# Reading a nanobody interface on an OmpA family protein

The target, a bacterial OmpA family protein: MAIKVQGYPGSRVVIDGHTDSVGSKEYNQELSVNRAKAVRDYFLTIENLINFQIEIHGYGESQPIAPNETEEGREKNRRVEIIIVP

The starting binder, a 124-residue nanobody: QVQLVESGGGLVQAGGSLTLSCVASGRTFSTYDMGWFRQAPGKEREFVAAIIWNSNLTNYADSVKGRFTISRDDAKNTVYLQMNSLKPEETAVYYCAALSFFGSPFLPKSYDYWGQGTQVTVSS

Modelled complex:
């Protein structure tokens, strides 16, 4: 996953975590939040991004972008989406 | 780059207990999900337990629930596996592994870093 974080100070960064459907919904909800936090913490170690407004959300398995019935689809669903809002 | 070293394996009688340790070096592993896997001779490596970064969220293989406990001490870069009520079927090499990408914690293919393993032998 390529991360492009070249925004200006004060920009809002939204980090959304997602899982595939393997495991319970409750486990996957917490997993997705923790993975978004890991990305946030990585961003906070990058000196040029320390002043960004960072929001994190976990959606567990509730927002698939591909079929969970195949491993190819599950791999696409295991993702963290990063949105930079100027 | 993370290096993982397991310890604490050995010979134990059925019904006994062992604590495995996995010490990470190189980078702080506080941002990794950590897992324990095991492999018996002639079998595929199988999931045992996982503990998720910066939380108490854990998951266990059904065969070890209630008997095994995974925990972590991020200040010491160490993850533990407490194994109680051991069975001869649990004889295997036990591996510690670290996941830095958002793959499945249940799949060995998702893990980026692996230890060399520590042998656990449970005598009947």
């Amino acid at each position: 996953m390529a991360i492009k974080v070249q925004g200006y100070p004060g920009s809002r960064v939204v980090i959304d975590g997602h899982t595939d459907s393997v495991g319970s919904k409750e486990y996957n909800q917490e997993l997705s939040v923790n993975r978004a936090k890991a990305v946030r913490d990585y961003f906070l170690t990058i000196e040029n991004l320390i002043n960004f407004q960072i929001e994190i959300h976990g959606y567990g398995e509730s927002q698939p972008i591909a079929p969970n019935e195949t491993e190819e689809g599950r791999e696409k669903n295991r993702r963290v989406e990063i949105i930079i809002v100027p | 780059q993370v290096q993982l070293v397991e310890s604490g394996g050995g010979l134990v009688q059925a019904g006994g207990s062992l604590t495995l340790s996995c010490v990470a070096s190189g980078r702080t592993f506080s941002t990794y999900d950590m897992g324990w896997f095991r492999q018996a001779p002639g079998k595929e490596r199988e999931f045992v337990a996982a503990i998720i970064w910066n939380s108490n969220l854990t998951n266990y293989a059904d065969s070890v629930k209630g008997r095994f406990t995974i925990s972590r001490d991020d200040a010491k870069n160490t993850v533990y596996l407490q194994m109680n009520s051991l069975k001869p079927e649990e004889t295997a090499v036990y591996y510690c592994a670290a996941l830095s990408f958002f793959g499945s914690p249940f799949l060995p293919k998702s893990y980026d870093y692996w230890g060399q393993g520590t042998q656990v032998t449970v005598s009947s």

The site follows a target helix from Y27 to D41 and takes in nearby loop residues (D20, V22, G23, R78), strand residues R79 and V80, and E71 on another helix. The binder approaches it with its three variable loops, CDR1, CDR2 and CDR3. Numbering is sequential along each chain and follows no antibody scheme.

All structures and binding outcomes here are computer predictions, not measurements. Each mutant carries one substitution in the binder and is compared with the reference, the best design up to that point.

## CDR2 and CDR3 across the site

Binder W53, in CDR2, lies against target K37, A38 and D41. What does W53→F do?

The mutant ranks far better and becomes the reference. F53 touches only A38, so the smaller ring may fit this stretch of helix more comfortably, without pressing on the charged residues nearby.

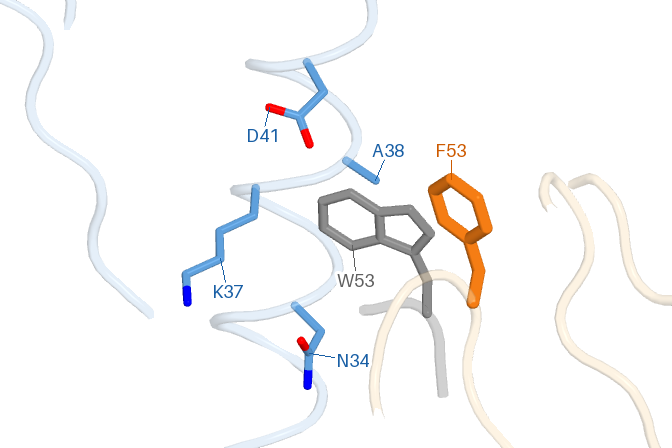
W53→F beside target K37, A38 and D41, with the old side chain gray, the new one orange and target residues blue. In every panel, a dashed line is a polar contact in that particular model; the text counts only contacts that most of the models share.

The backbone of binder G103, in CDR3, hydrogen-bonds to target R35. How does G103→R fare?

It ranks far worse, and the model cannot place the binder reliably. Arginine probably crowds the spot and brings positive charge toward target R35 and R78.

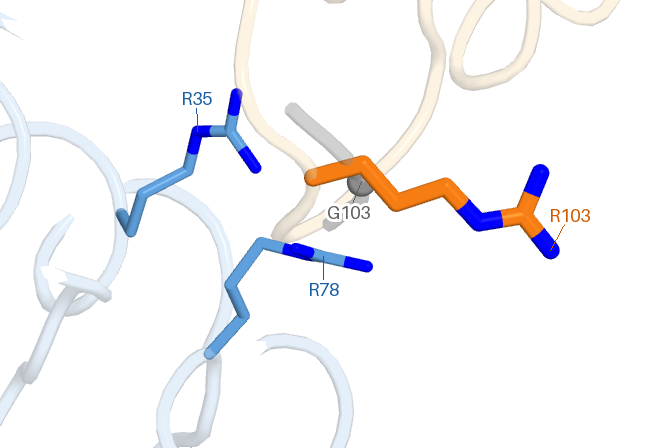
G103→R with target R35 and R78.

In CDR2, binder L57 rests on target Y27, E30 and L31. What follows from L57→F?

The substitution is predicted to destabilize the complex greatly, leaving the binding geometry uncertain. A rigid, flat ring may not fit where branched leucine does.

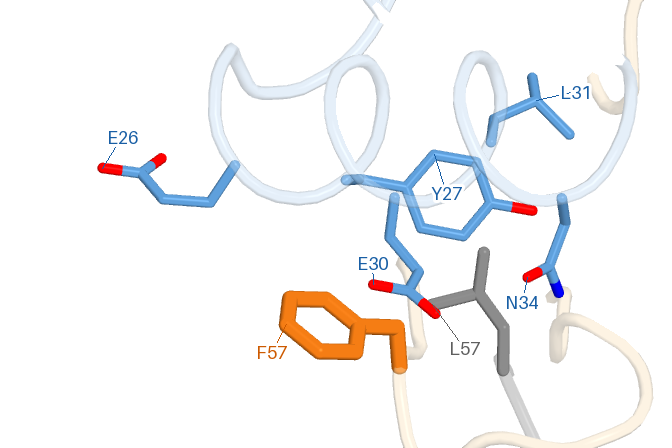
L57→F near target Y27, E30 and L31.

Back at binder G103 and its backbone bond to target R35, what about G103→S?

This ranks far worse, with no dependable pose. Since small serine fares badly as well as arginine, the loop probably needs glycine's backbone freedom or its lack of a side chain.

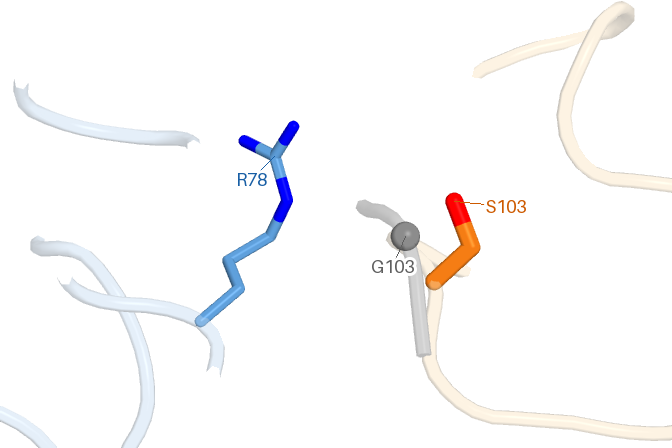
G103→S next to target R78.

Binder F102, in CDR3, contacts target R35, V39 and V80. How does F102→Y compare?

The mutant ranks far worse and cannot be docked with confidence. The added hydroxyl plausibly makes the side chain too long or too polar for a spot lined by valines.

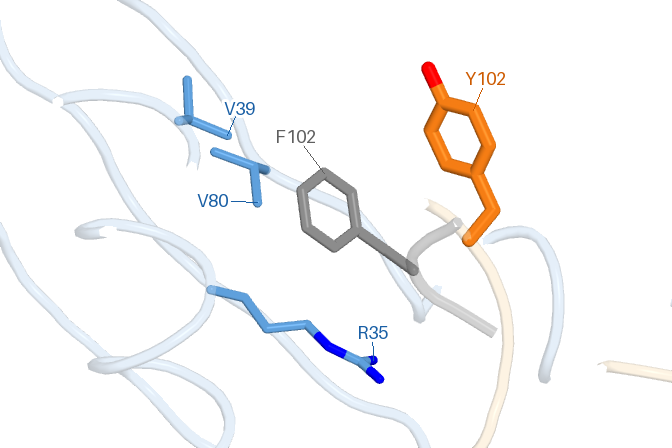
F102→Y laid onto the earlier design's pose, with target R35, V39 and V80.

Binder S104, also in CDR3, sits against target R78. What happens with S104→G?

A large destabilization is predicted, and the pose becomes unclear. Removing the side chain may cost that contact and, with binder G103 next door, leave the loop too flexible.

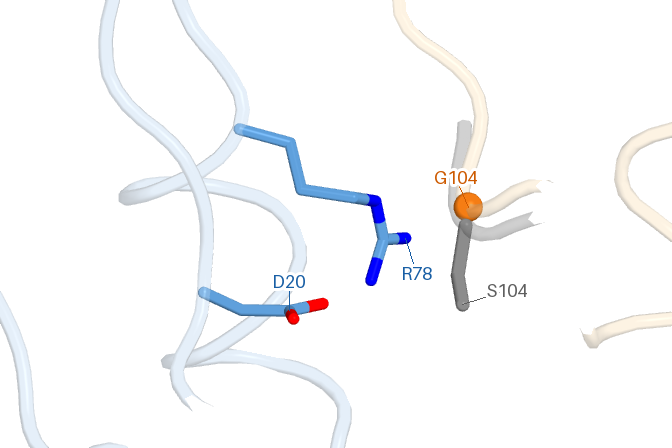
S104→G with target D20 and R78.

Returning to binder L57, set against target Y27, E30 and L31, where does L57→M rank?

It ranks far worse, without a trustworthy placement. Methionine and phenylalanine are both hydrophobic, so leucine's compact, branched shape seems to matter beyond greasiness alone.

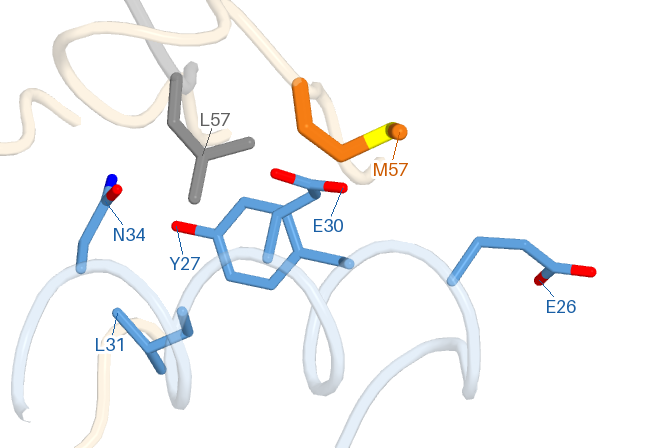
L57→M near target Y27, E30 and L31.

## CDR2 along the helix

Binder N54 only grazes target D41. What is the effect of N54→I?

It is predicted to stabilize the complex, and this mutant, which also carries F53, is the new reference. I54 nestles against target N34, K37 and A38. The gain likely comes from covering alanine's methyl group and the hydrocarbon stem of lysine.

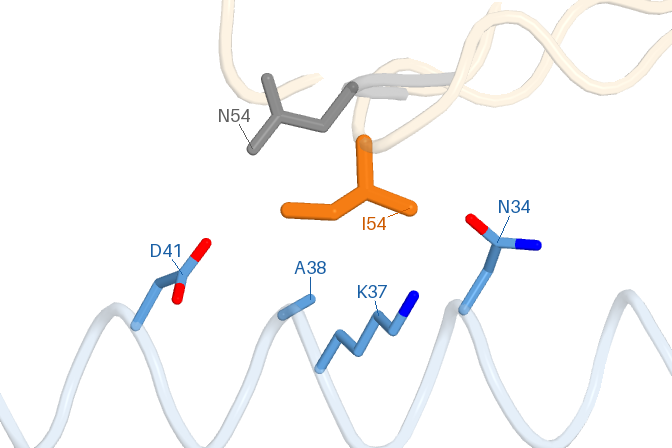
N54→I with target N34, K37, A38 and D41.

With binder I54 now against target N34, K37 and A38, what does I54→S bring?

The mutant ranks far worse, and its position on the target is unresolved. Serine is presumably too short and polar to cover the same surface.

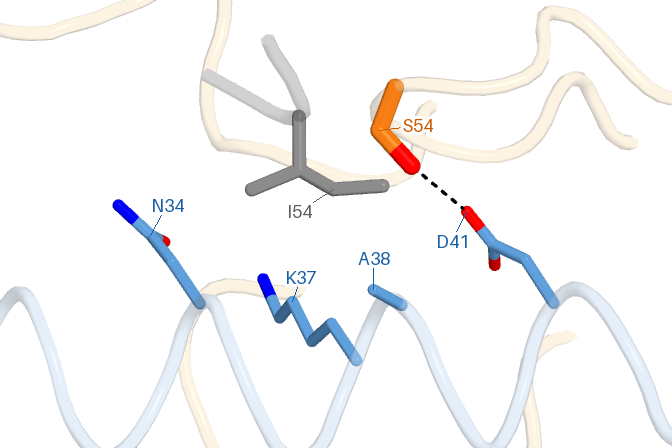
I54→S with target N34, K37, A38 and D41.

Binder T58 makes only glancing contact with target Y27. Does T58→H matter?

It ranks far worse, and no reliable pose emerges. So faint an original contact does not explain a change this large.

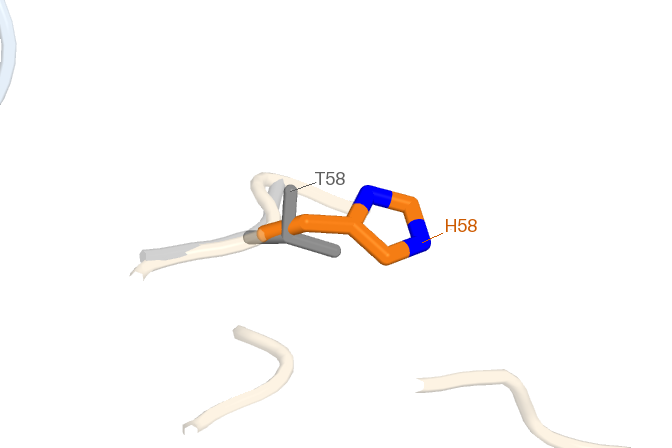
T58→H laid onto the earlier design's pose, with no target residue close enough to draw.

## CDR3 between helix, strand and loops

In the current reference, binder F102 touches target R35, V39 and V80, and its backbone hydrogen-bonds to R35. What comes of F102→L?

The mutant ranks better and takes over as the reference, keeping F53 and I54. L102 meets target R35, R79 and V80, giving up V39 and the hydrogen bond. Taken with the tyrosine result, this suggests that a compact nonpolar side chain settles more easily toward the strand.

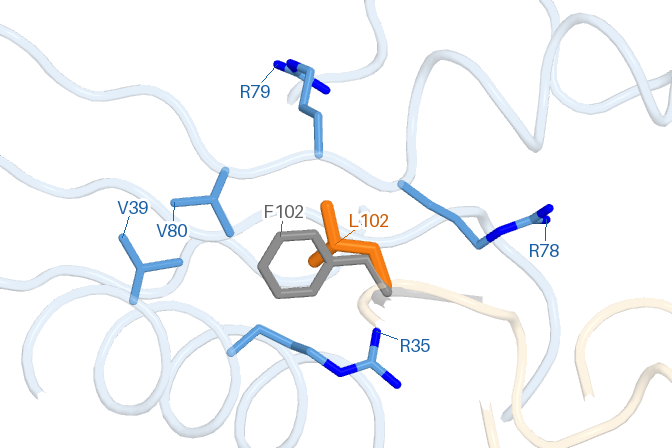
F102→L among target R35, V39, R79 and V80.

Binder F106 covers target V22, G23 and Y27. How does F106→W turn out?

It is predicted to destabilize the complex severely, with no well-defined arrangement of the partners. Tryptophan's double ring may be too broad for this space between loop and helix.

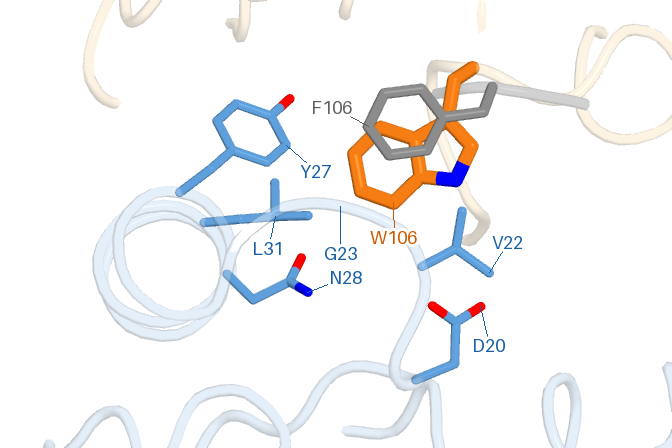
F106→W laid onto the earlier design's pose, near target V22, G23 and Y27.

Binder F101 leans on target V39. What does F101→S change?

The mutant ranks far worse, and its docking is uncertain. Serine probably leaves V39 uncovered, and the ring may also have helped shape CDR3.

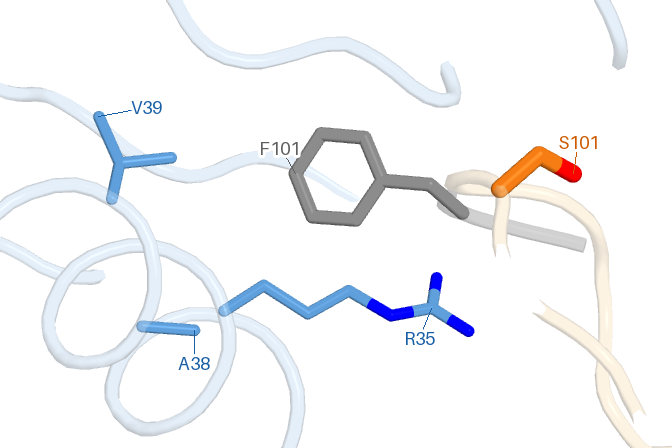
F101→S with target R35, A38 and V39.

Binder S104 still adjoins target R78. What is predicted for S104→D?

The complex is predicted to be strongly destabilized. D104 keeps the contact with R78 but lies close to target D20, and the two negative charges likely repel. Given the glycine result too, a small, neutral side chain appears to suit this position.

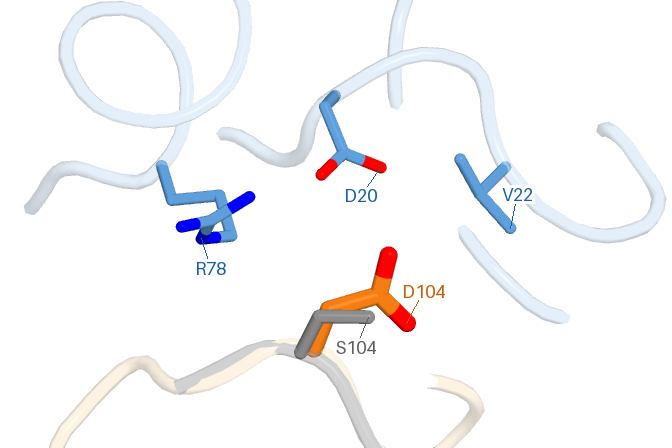
S104→D with target D20, V22 and R78.

## CDR1 and CDR2 on the helix face

Binder D33, in CDR1, forms a salt bridge with target R35. How does D33→Y rank?

It ranks far worse. Y33 touches target L31, and binder P105 gains contact with target Y27, but the salt bridge is gone. The new packing apparently cannot replace that charge pair.

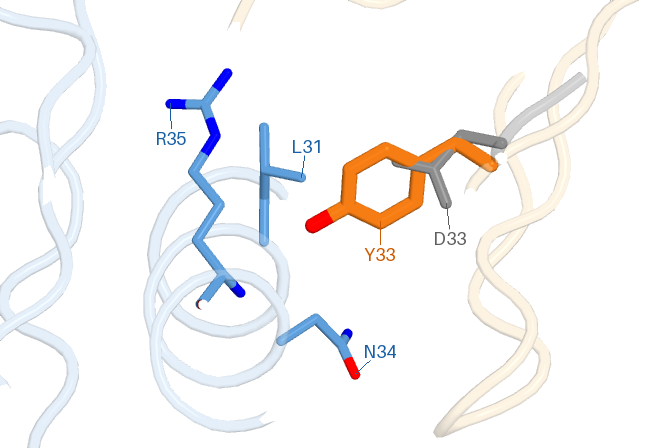
D33→Y with target L31, N34 and R35.

Binder I52, in CDR2, contacts target L31 and N34. What results from I52→A?

The mutant ranks about the same, so the reference keeps I52. A52 merely brushes target N34, while binder L102 gains a backbone hydrogen bond to target R78 and binder P105 reaches target Y27. These shifts may offset the lost packing.

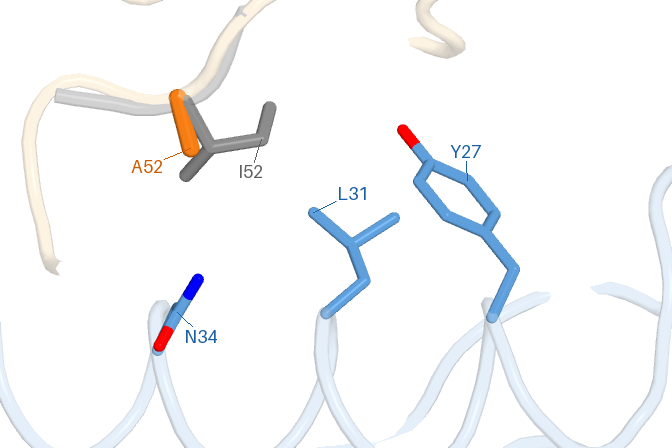
I52→A with target Y27, L31 and N34.

Consider binder D33 and its salt bridge to target R35 again. What does D33→E do?

It ranks worse, though the drop is smaller than with tyrosine. E33 keeps the salt bridge, and binder L102 gains a backbone hydrogen bond to target R78. Charge alone seems insufficient, and aspartate's shorter reach probably gives better geometry.

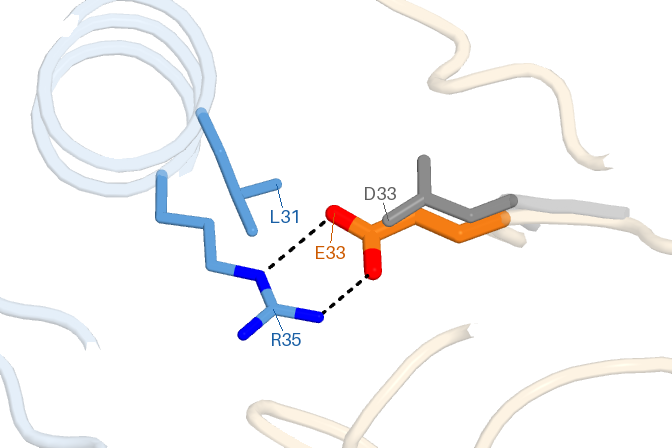
D33→E with target L31 and R35.

Binder N59, in CDR2, lies alongside target Y27. How does the complex respond to N59→R?

A large destabilization is predicted, and the binder has no convincing placement. Long, charged arginine may not be accommodated beside the tyrosine ring.

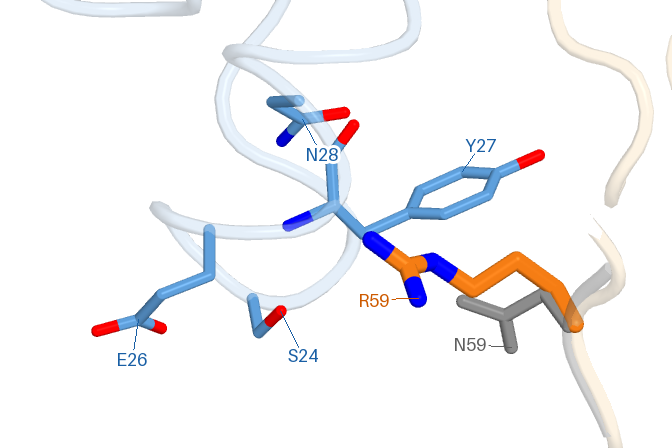
N59→R laid onto the earlier design's pose, near target E26, Y27 and N28.

Binder I54 remains against target N34, K37 and A38. What about I54→K?

The mutant ranks far worse. K54 forms a salt bridge with target D41, and binder P105 picks up target Y27, but isoleucine's contacts are lost. An exposed charge pair probably repays little of that loss. Asparagine, serine and lysine all trail isoleucine, which points to a preference for nonpolar coverage.

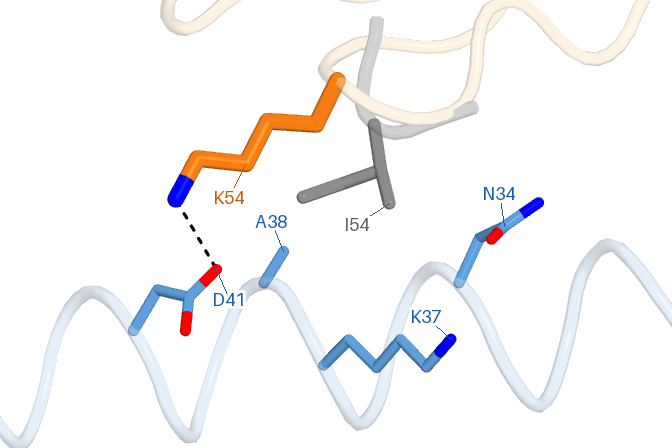
I54→K with target N34, K37, A38 and D41.

## The whole interface

The best design overall combines W53→F, N54→I and F102→L: QVQLVESGGGLVQAGGSLTLSCVASGRTFSTYDMGWFRQAPGKEREFVAAIIFISNLTNYADSVKGRFTISRDDAKNTVYLQMNSLKPEETAVYYCAALSFLGSPFLPKSYDYWGQGTQVTVSS

It ranks far better than the start, and its interface is predicted with confidence.

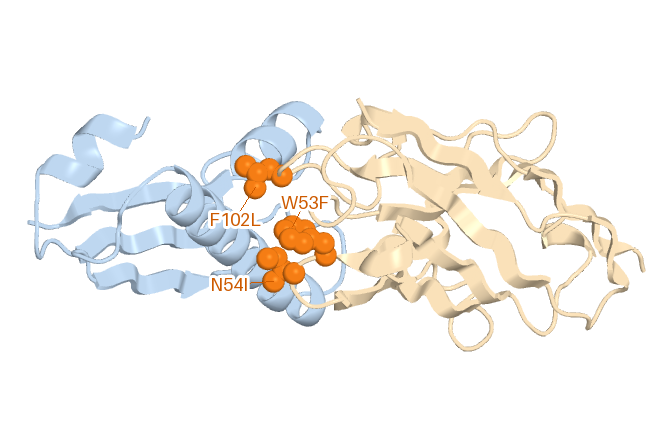
The final complex, with the target pale blue, the binder pale orange and the side chains that differ from the start as orange spheres.

Along the target helix, the predictions favor well-fitted nonpolar side chains on the binder: phenylalanine at 53 over target A38, isoleucine at 54 against target N34, K37 and A38, and leucine at 57 on target Y27, E30 and L31. Binder position 52 tolerates alanine, whereas T58 and N59 are preferred to the larger replacements tried.

Around target R35, they favor a short acid at binder position 33 for the salt bridge and glycine at 103 for the backbone hydrogen bond. The rest of CDR3 does best with phenylalanine at 101 on target V39, leucine at 102 toward target V80, serine at 104 beside target R78, and phenylalanine at 106 over target V22, G23 and Y27.

The predictions weigh against larger rings at binder positions 53, 102 and 106, side chains at 103, negative charge near target D20, and trading hydrophobic coverage for a salt bridge to target D41. In this model, the target rewards matching size and shape more consistently than added contacts.